Side-chain swaps in a minibinder against lipoprotein LppP

The target, lipoprotein LppP: MSTPSEPPTPADVQAAIDGLPRLRDDLAWSQYAEGASEAGNLVWVHAIIAEGSASTPEHLLLFKGRTYLGTATQEPRPYTRVLGTEGDTITVEYCWIVGDEPSAAPAGVGTVRYQLTDEGTVTALDKAPWPTTAPVSY

The starting binder, 87 residues long: SNNRRKIGSSGLARIAKELYEFLEWLYEKYRETLGDEIEYYMDKVREMLKNGVDQDDLLALVREIASALDLPEEEKKFFYKVIDILN

This is the structural model for those sequences.
């Protein structure tokens, strides 16, 4: 019988957010939402630019207990949404613009599962679904 | 519904802002047929943004919008996503 790790404190979370590279010097990251994997050992914190739009890039910060593990993606991604969890795996949806649809309703959709390993690291179980040649615009 | 998700006040404000922007896009596209209805809902969202966004009120409003506007199902995907996030 195991117990979940203690979650990060508000100070732990704020320190991790403050450590994110900024998109612009005058745009601070702020917390949008948070949650944990079903088993409770992988905690995610979703950071956004409060002044941003639907297409503004976002980060998903990951923790094992109070240990910050880094972001789900090296570069921030627009349209990031945690869909659900099973065990210590979370499923994250990413979207992208394909054509002339509104930026609030991108037509491109895919998922990446992130799993906390027994070694205390996070592994992506799926290939990044978005086009690798599309520029991240700000 | 995801029991482990917590949406903060910044998140609710962001969702309401995204809803407003999507309604603006719909207004421009459907002005001739649904303009008055869309404008009515844009005004309600603007009022929420001004007065503070309550999660239950926002959820109820998005459900109402999705039901009331006579739009193709493809155009309603944004509303269904927001309902899922807030529920």
């Amino acid at each position: 019988m195991s117990t979940p790790s203690e979650p990060p404190t508000p100070a732990d979370v704020q320190a991790a957010i403050d450590g994110l590279p900024r998109l612009r010097d005058d745009l601070a990251w702020s917390q949008y939402a948070e949650g944990a994997s079903e088993a409770g050992n992988l905690v995610w914190v979703h950071a956004i630019i409060a002044e941003g739009s639907a297409s503004t890039p976002e980060h998903l910060l990951l923790f094992k207990g109070r240990t910050y593990l880094g972001t789900a993606t090296q570069e921030p991604r627009p349209y990031t949404r945690v869909l659900g969890t099973e065990g210590d795996t979370i499923t994250v949806e990413y979207c992208w613009i394909v054509g002339d649809e509104p930026s609030a309703a991108p037509a491109g959709v895919g998922t990446v599962r992130y799993q906390l390993t027994d070694e205390g690291t996070v592994t992506a179980l799926d290939k990044a679904p978005w086009p690798t040649t599309a520029p991240v615009s700000y | 519904s995801n029991n482990r998700r917590k949406i903060g006040s910044s998140g609710l404000a962001r969702i309401a802002k995204e809803l407003y922007e999507f309604l603006e896009w719909l207004y421009e596209k459907y002005r001739e047929t649904l303009g008055d209805e869309i404008e009515y809902y844009m005004d309600k969202v603007r009022e929420m943004l001004k007065n503070g966004v309550d999660q239950d009120d926002l959820l109820a409003l998005v459900r109402e919008i999705a039901s009331a506007l006579d739009l193709p199902e493809e155009e309603k995907k944004f509303f269904y996503k927001v309902i899922d996030i807030l529920n």

The site includes a target strand running from Ser30 to Ala36, which lies alongside the binder's opening loop. The binder's first helix faces target Tyr32, Ile48, the loop from Ile49 to Ala54, and another loop carrying Pro102 and Ala104. Its third helix meets target Arg81.

Nothing here is measured: structures and outcomes alike are computed predictions. Each design makes swaps in the running best, initially the starting binder, and these carry forward only where stated.

The first design combines Glu18Val and Phe22Tyr in the first helix. Binder Glu18 rests on target Ala54, near the like-charged Glu58, while binder Phe22 covers target Pro102 and Ala104. The predicted outcome is a gain of affinity, and both swaps carry forward. Each position keeps its packing, with the valine adding target Ala104 and the tyrosine adding Ala105. Less repulsion and fuller coverage of these small nonpolar residues may both help, but neither swap can be credited alone.

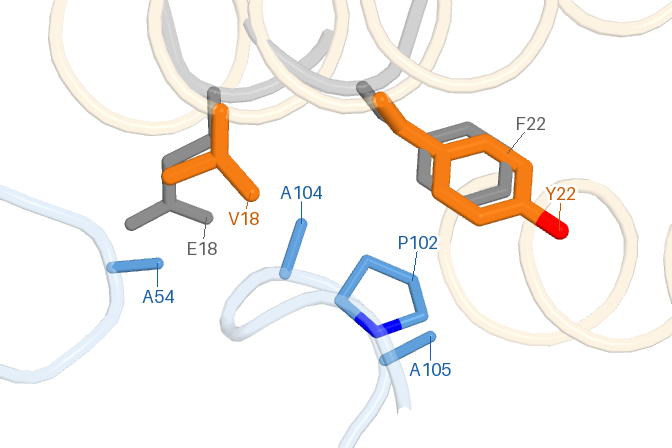
Glu18Val and Phe22Tyr with target Ala54, Pro102, Ala104 and Ala105; old side chains are gray, new ones orange and target residues blue. Here and below, any dashes link polar atoms that lie close in one sampled model; some don't hold up in repeat predictions, and the text doesn't count them.

Trp25Arg and Ile85Tyr replace a first-helix tryptophan lying on target Pro102 and a third-helix isoleucine lying on target Arg81. For this pair, the model expects binding to fall sharply. The binder can no longer be placed reliably. Losing a ring against the proline is a plausible cause, though the added bulk at position 85 could contribute.

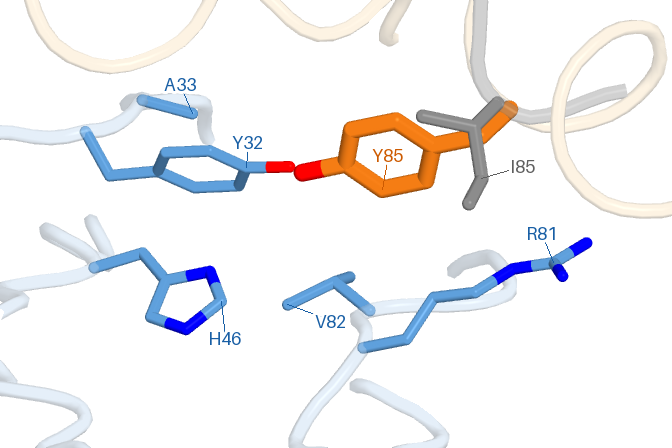
Ile85Tyr with target Tyr32, Ala33, His46, Arg81 and Val82.

Ser1Asp changes the binder's first residue, which only grazes target Leu83 and Gly84. What it does, basically, is leave predicted binding as it was. The aspartate finds no lasting partner, suggesting that this tip contributes little.

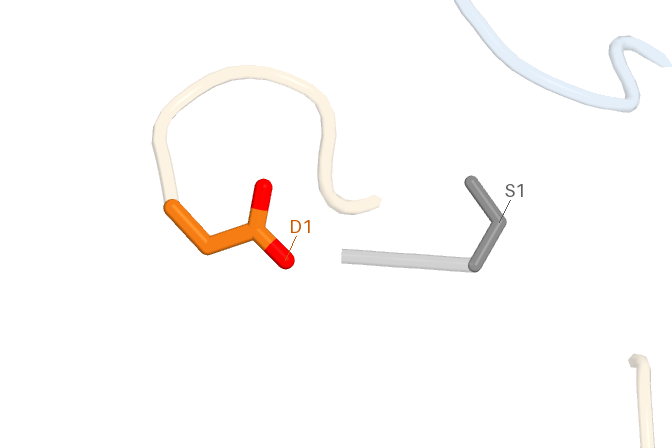
Ser1Asp, with the old binder laid onto the new pose and no target residue near enough to draw.

Lys81Asp reverses a charge in the third helix, where binder Lys81 lies against target Arg81 and forms a salt bridge with target Glu93. Predicted affinity for this variant goes down. The aspartate hardly reaches the arginine, and the bridge is gone. Pairing with Glu93 seems to outweigh the cost of two neighboring positive charges.

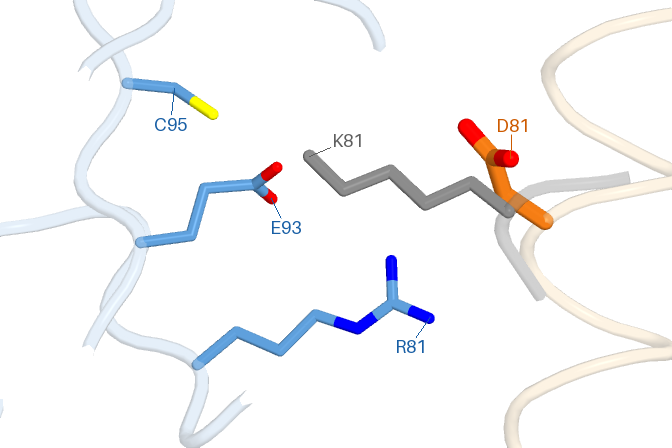
Lys81Asp with target Arg81, Glu93 and Cys95.

Ile85Ser puts a small polar residue where the binder's isoleucine leans on target Arg81. In simulations of the complex, this variant binds about as favorably as the running best. Serine only brushes target Tyr32 and Arg81, so the isoleucine's packing appears dispensable.

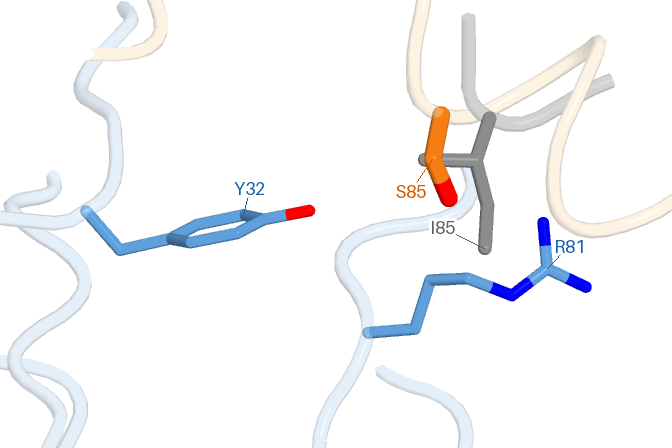
Ile85Ser with target Tyr32 and Arg81.

Ser10Val and Lys81Arg come together. Binder Ser10, in the first helix, skims target Ser30, Gln31, Ile48 and Ala50, while binder Lys81 pairs with target Glu93. With both in place, modelled binding is about the same as for the running best. The valine settles against Ile48 and Ala50 to no evident benefit. The new arginine preserves the salt bridge, so either long, positive side chain probably serves.

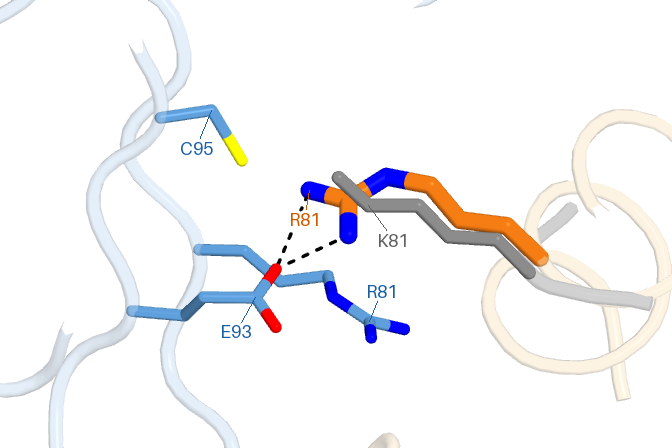
Binder Lys81Arg with target Arg81, Glu93 and Cys95.

Trp25Tyr shrinks the binder's ring over target Pro102. The predicted outcome is essentially no change in affinity. Tyrosine lies against the same proline. Aromatic faces generally pack well on proline rings, and the smaller one seems sufficient here.

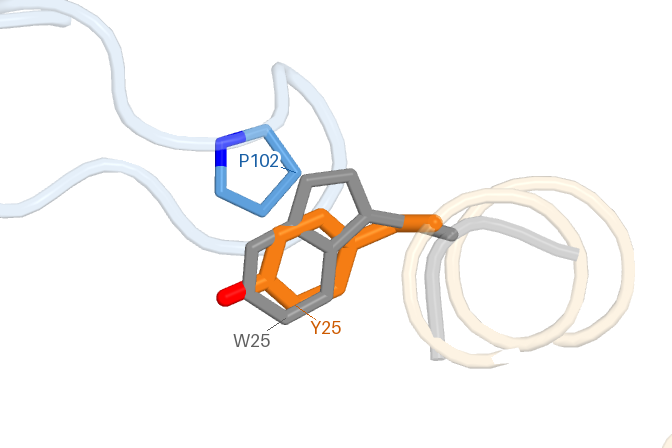
Trp25Tyr with target Pro102.

Ser1Asn returns to the binder's tip and its faint contact with target Leu83 and Gly84. For this swap, the model expects binding to hold. Like aspartate, asparagine makes no persistent contact, as might be expected of a mobile chain end.

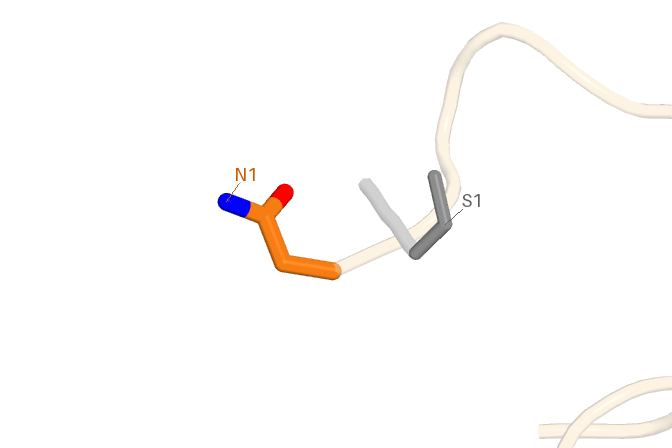
Ser1Asn, with the old binder overlaid on the new pose and no target residue within drawing range.

Val18Ala trims the binder side chain that sits against target Ala54 and Ala104. What this does, basically, is reduce predicted binding. Alanine scarcely reaches either partner, although binder Phe78 picks up target Ala105. The two lost methyl groups probably leave a gap between the target's loops.

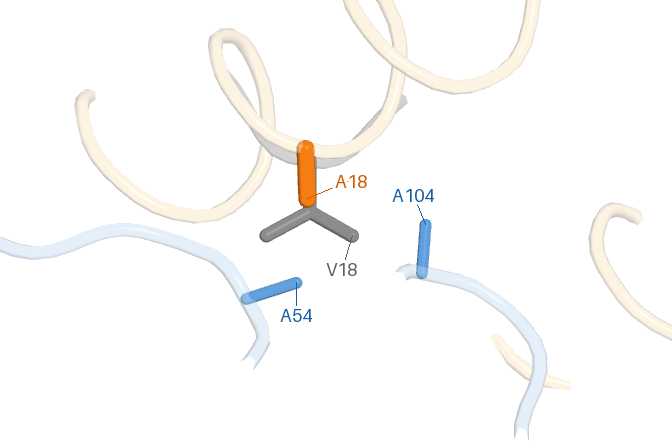
Val18Ala with target Ala54 and Ala104.

Lys17Tyr replaces a first-helix lysine that hydrogen-bonds to the backbone of target Glu51 and Gly52. Predicted affinity goes down. Tyrosine makes only glancing contact with Gly52, and binder Arg14 also loses its bond to target Ile49. A flexible chain ending in an amine likely reaches this loop's carbonyls more easily than a stiff ring can.

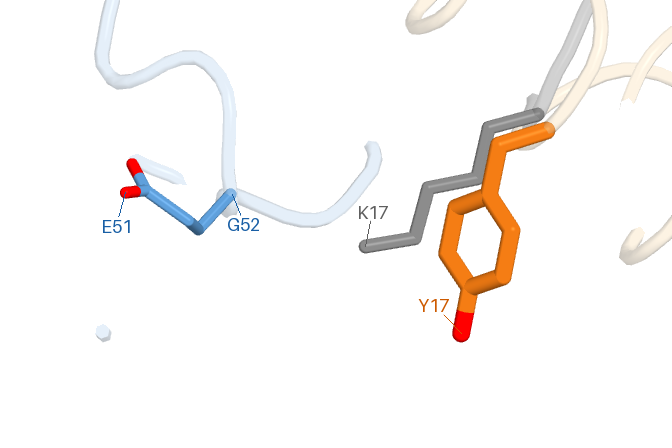
Lys17Tyr with target Glu51 and Gly52.

Trp25Met substitutes a flexible, nonpolar chain for the binder's ring on target Pro102. In simulations, this variant binds far less favorably than the running best. No trustworthy arrangement of the complex emerges. Since tyrosine is tolerated, the position appears to need an aromatic face, with hydrophobicity alone falling short.

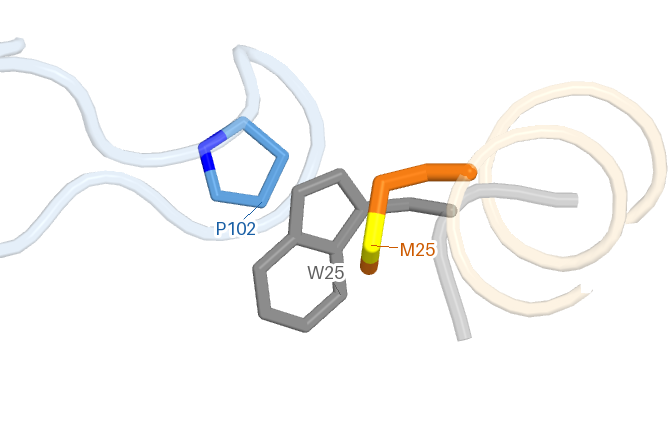
Trp25Met with target Pro102.

Arg14Leu is paired with Ile85Gln. In the first helix, binder Arg14 contacts target Ile48 and Gly52, bonds to the backbone of Ile49 and Ser53, and forms a salt bridge with Glu58. Binder Ile85 rests on target Arg81. With both swaps in place, computed binding is about the same as for the running best. Leucine fits against target Ile48, Gly52 and Ser53, while glutamine just skims target Tyr32 and Arg81. Nonpolar packing may compensate for the lost polar bonds, whose net value is often modest on a surface exposed to water.

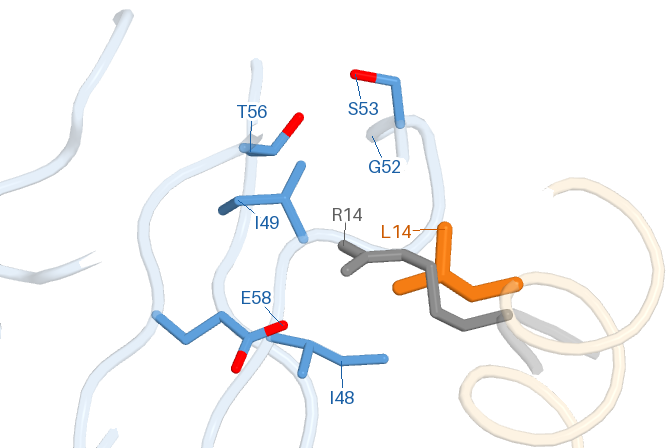
Arg14Leu with target Ile48, Ile49, Gly52, Ser53, Thr56 and Glu58.

Ile15Phe enlarges a first-helix residue that sits on target Tyr32. The predicted outcome is a loss of affinity. Phenylalanine still meets Tyr32, but binder Lys17 loses its bonds to target Glu51 and Gly52, and binder Arg14 comes off Gly52. The larger ring may nudge the helix away from that loop.

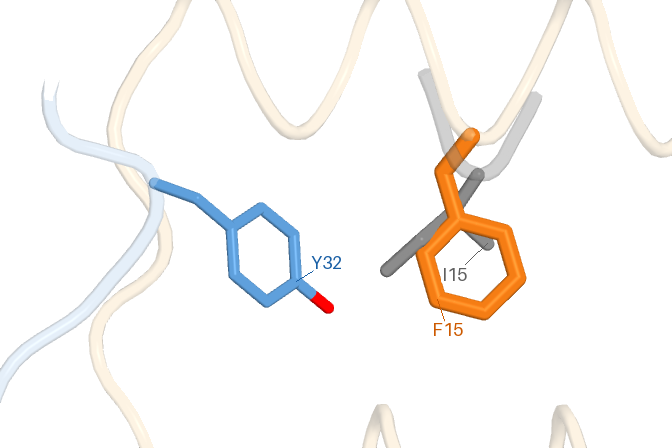
Ile15Phe with target Tyr32.

Arg5Val alters the binder's opening loop, where the arginine lies across target Glu34 and Gly35. For this swap, the model expects binding to rise, and the design becomes the running best. Valine only lightly touches target Ala33, Glu34 and Trp44, and binder Lys81 stops packing against target Arg81, so the contacts do not explain the gain. One possibility is that valine favors an extended backbone suited to lying beside a strand.

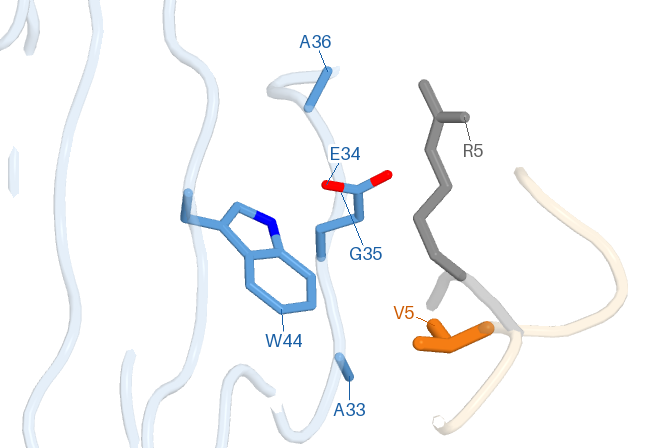
Arg5Val with target Ala33, Glu34, Gly35, Ala36 and Trp44.

Asp84Glu lengthens the third-helix acid that forms a salt bridge with target Arg81. Basically, it leaves predicted binding where it was. Glutamate makes the same bridge, suggesting that the flexible arginine accommodates either length.

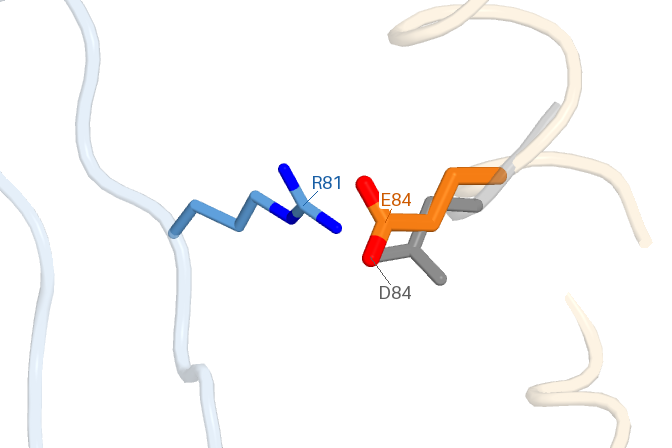
Asp84Glu with target Arg81.

Val18Leu adds a carbon to the binder residue lodged against target Ala54 and Ala104. Predicted affinity goes down steeply. Leucine touches both alanines, and binder Lys6 even gains a backbone bond with target Glu34, so the contacts alone give no reason. Taken with the alanine variant, this suggests a tight space that valine fills and leucine crowds.

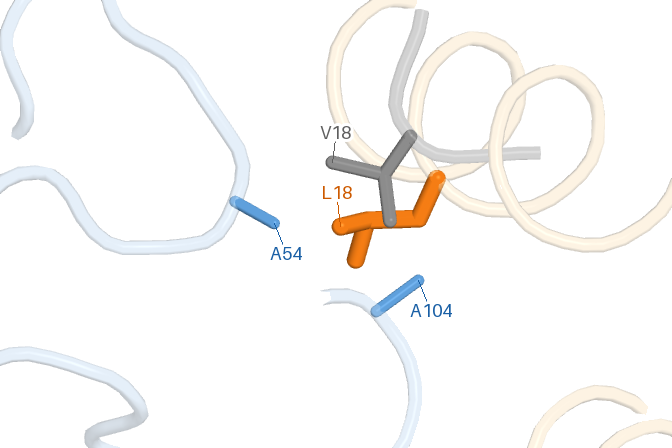
Val18Leu with target Ala54 and Ala104.

Ile7Trp places a large ring in the opening loop, where the isoleucine leans on target Tyr32. In simulations, this variant binds much less favorably than the running best. Tryptophan reaches both Tyr32 and Ala33, and binder Glu21 gains contacts with target Ser53 and Ala54. These additions do not account for the loss, but fitting the ring may strain the loop.

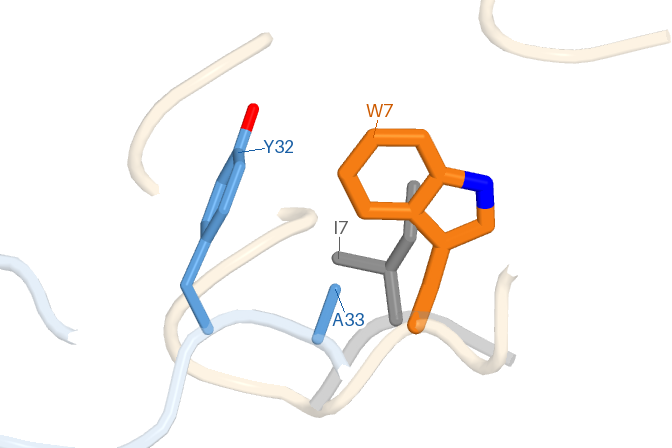
Ile7Trp with target Tyr32 and Ala33.

Gly8Thr gives a side chain to a binder loop residue whose backbone hydrogen-bonds with that of target Tyr32. With it in place, predicted binding is far stronger than for the running best, and the swap carries forward. Threonine keeps that bond while adding packing against target Gln31 and Tyr32 and hydrogen bonds to their backbone. Elsewhere, binder Lys6 pairs with the backbone of target Glu34, binder Glu21 bonds to target Ala54, and target Tyr32 trades binder Ile7 for binder Arg14. Threonine is stiffer than glycine and common in strands, so it probably steadies the loop along the target's strand.

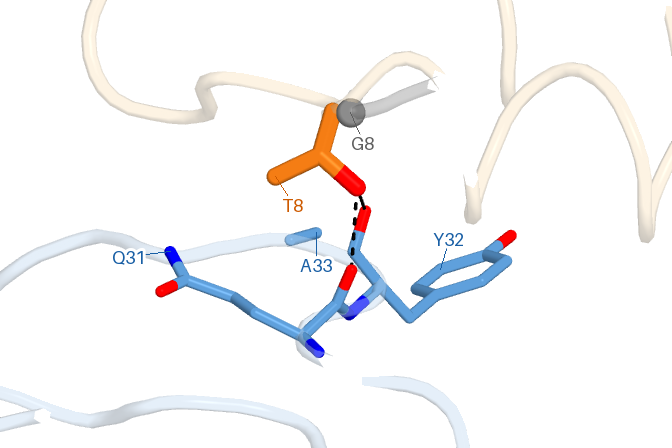
Gly8Thr with target Gln31, Tyr32 and Ala33.

Lys6Arg changes the binder loop residue that pairs, backbone to backbone, with target Glu34. The predicted outcome is no appreciable change in affinity. Arginine retains the pairing and adds packing and a salt bridge with Glu34. The backbone bond, which either residue supplies, is likely what counts.

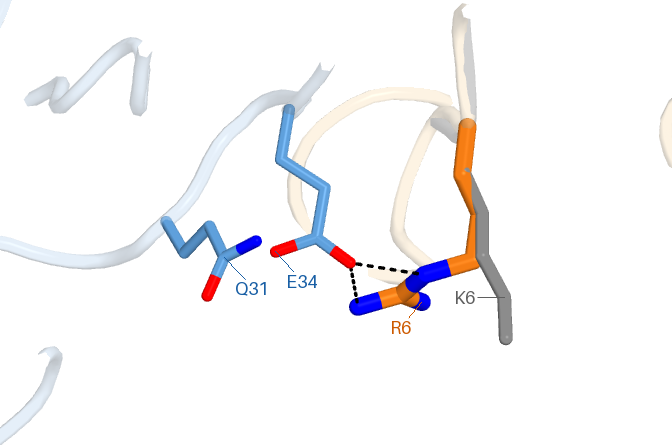
Lys6Arg with target Gln31 and Glu34.

The best design overall carries Arg5Val, Gly8Thr, Glu18Val and Phe22Tyr. Its interface is confidently modelled, and its predicted binding ranks far above that of the start.

Its sequence: SNNRVKITSSGLARIAKVLYEYLEWLYEKYRETLGDEIEYYMDKVREMLKNGVDQDDLLALVREIASALDLPEEEKKFFYKVIDILN

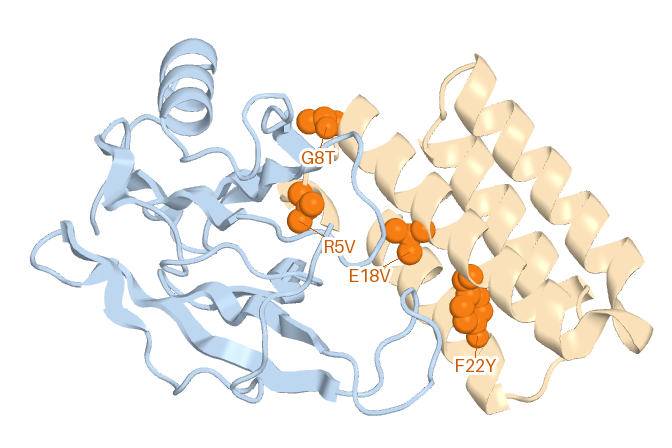
The whole final complex, with the target pale blue, the binder pale orange and side chains that differ from the start as orange spheres.

Against LppP, the predictions favor a binder loop that pairs with the backbone of target Tyr32 and Glu34, with threonine at binder position 8 and valine at 5. In the first helix, they favor valine at 18 against target Ala54 and Ala104, lysine at 17 for the backbone of target Glu51 and Gly52, and tryptophan or tyrosine at 25 over target Pro102. Tyrosine at 22 fits alongside, though its own contribution is not isolated. In the third helix, they favor a long positive residue at 81 for target Glu93, and accept either acid at 84 for target Arg81.

Binder positions 1, 6, 10 and 14 tolerate the swaps tried, and 85 accepts serine or glutamine. The predictions disfavor bulky rings at 7, 15 and 17, aspartate at 81, a non-aromatic residue at 25, and either shrinking or enlarging the valine at 18. Fit appears to matter more on this surface than simply adding contacts.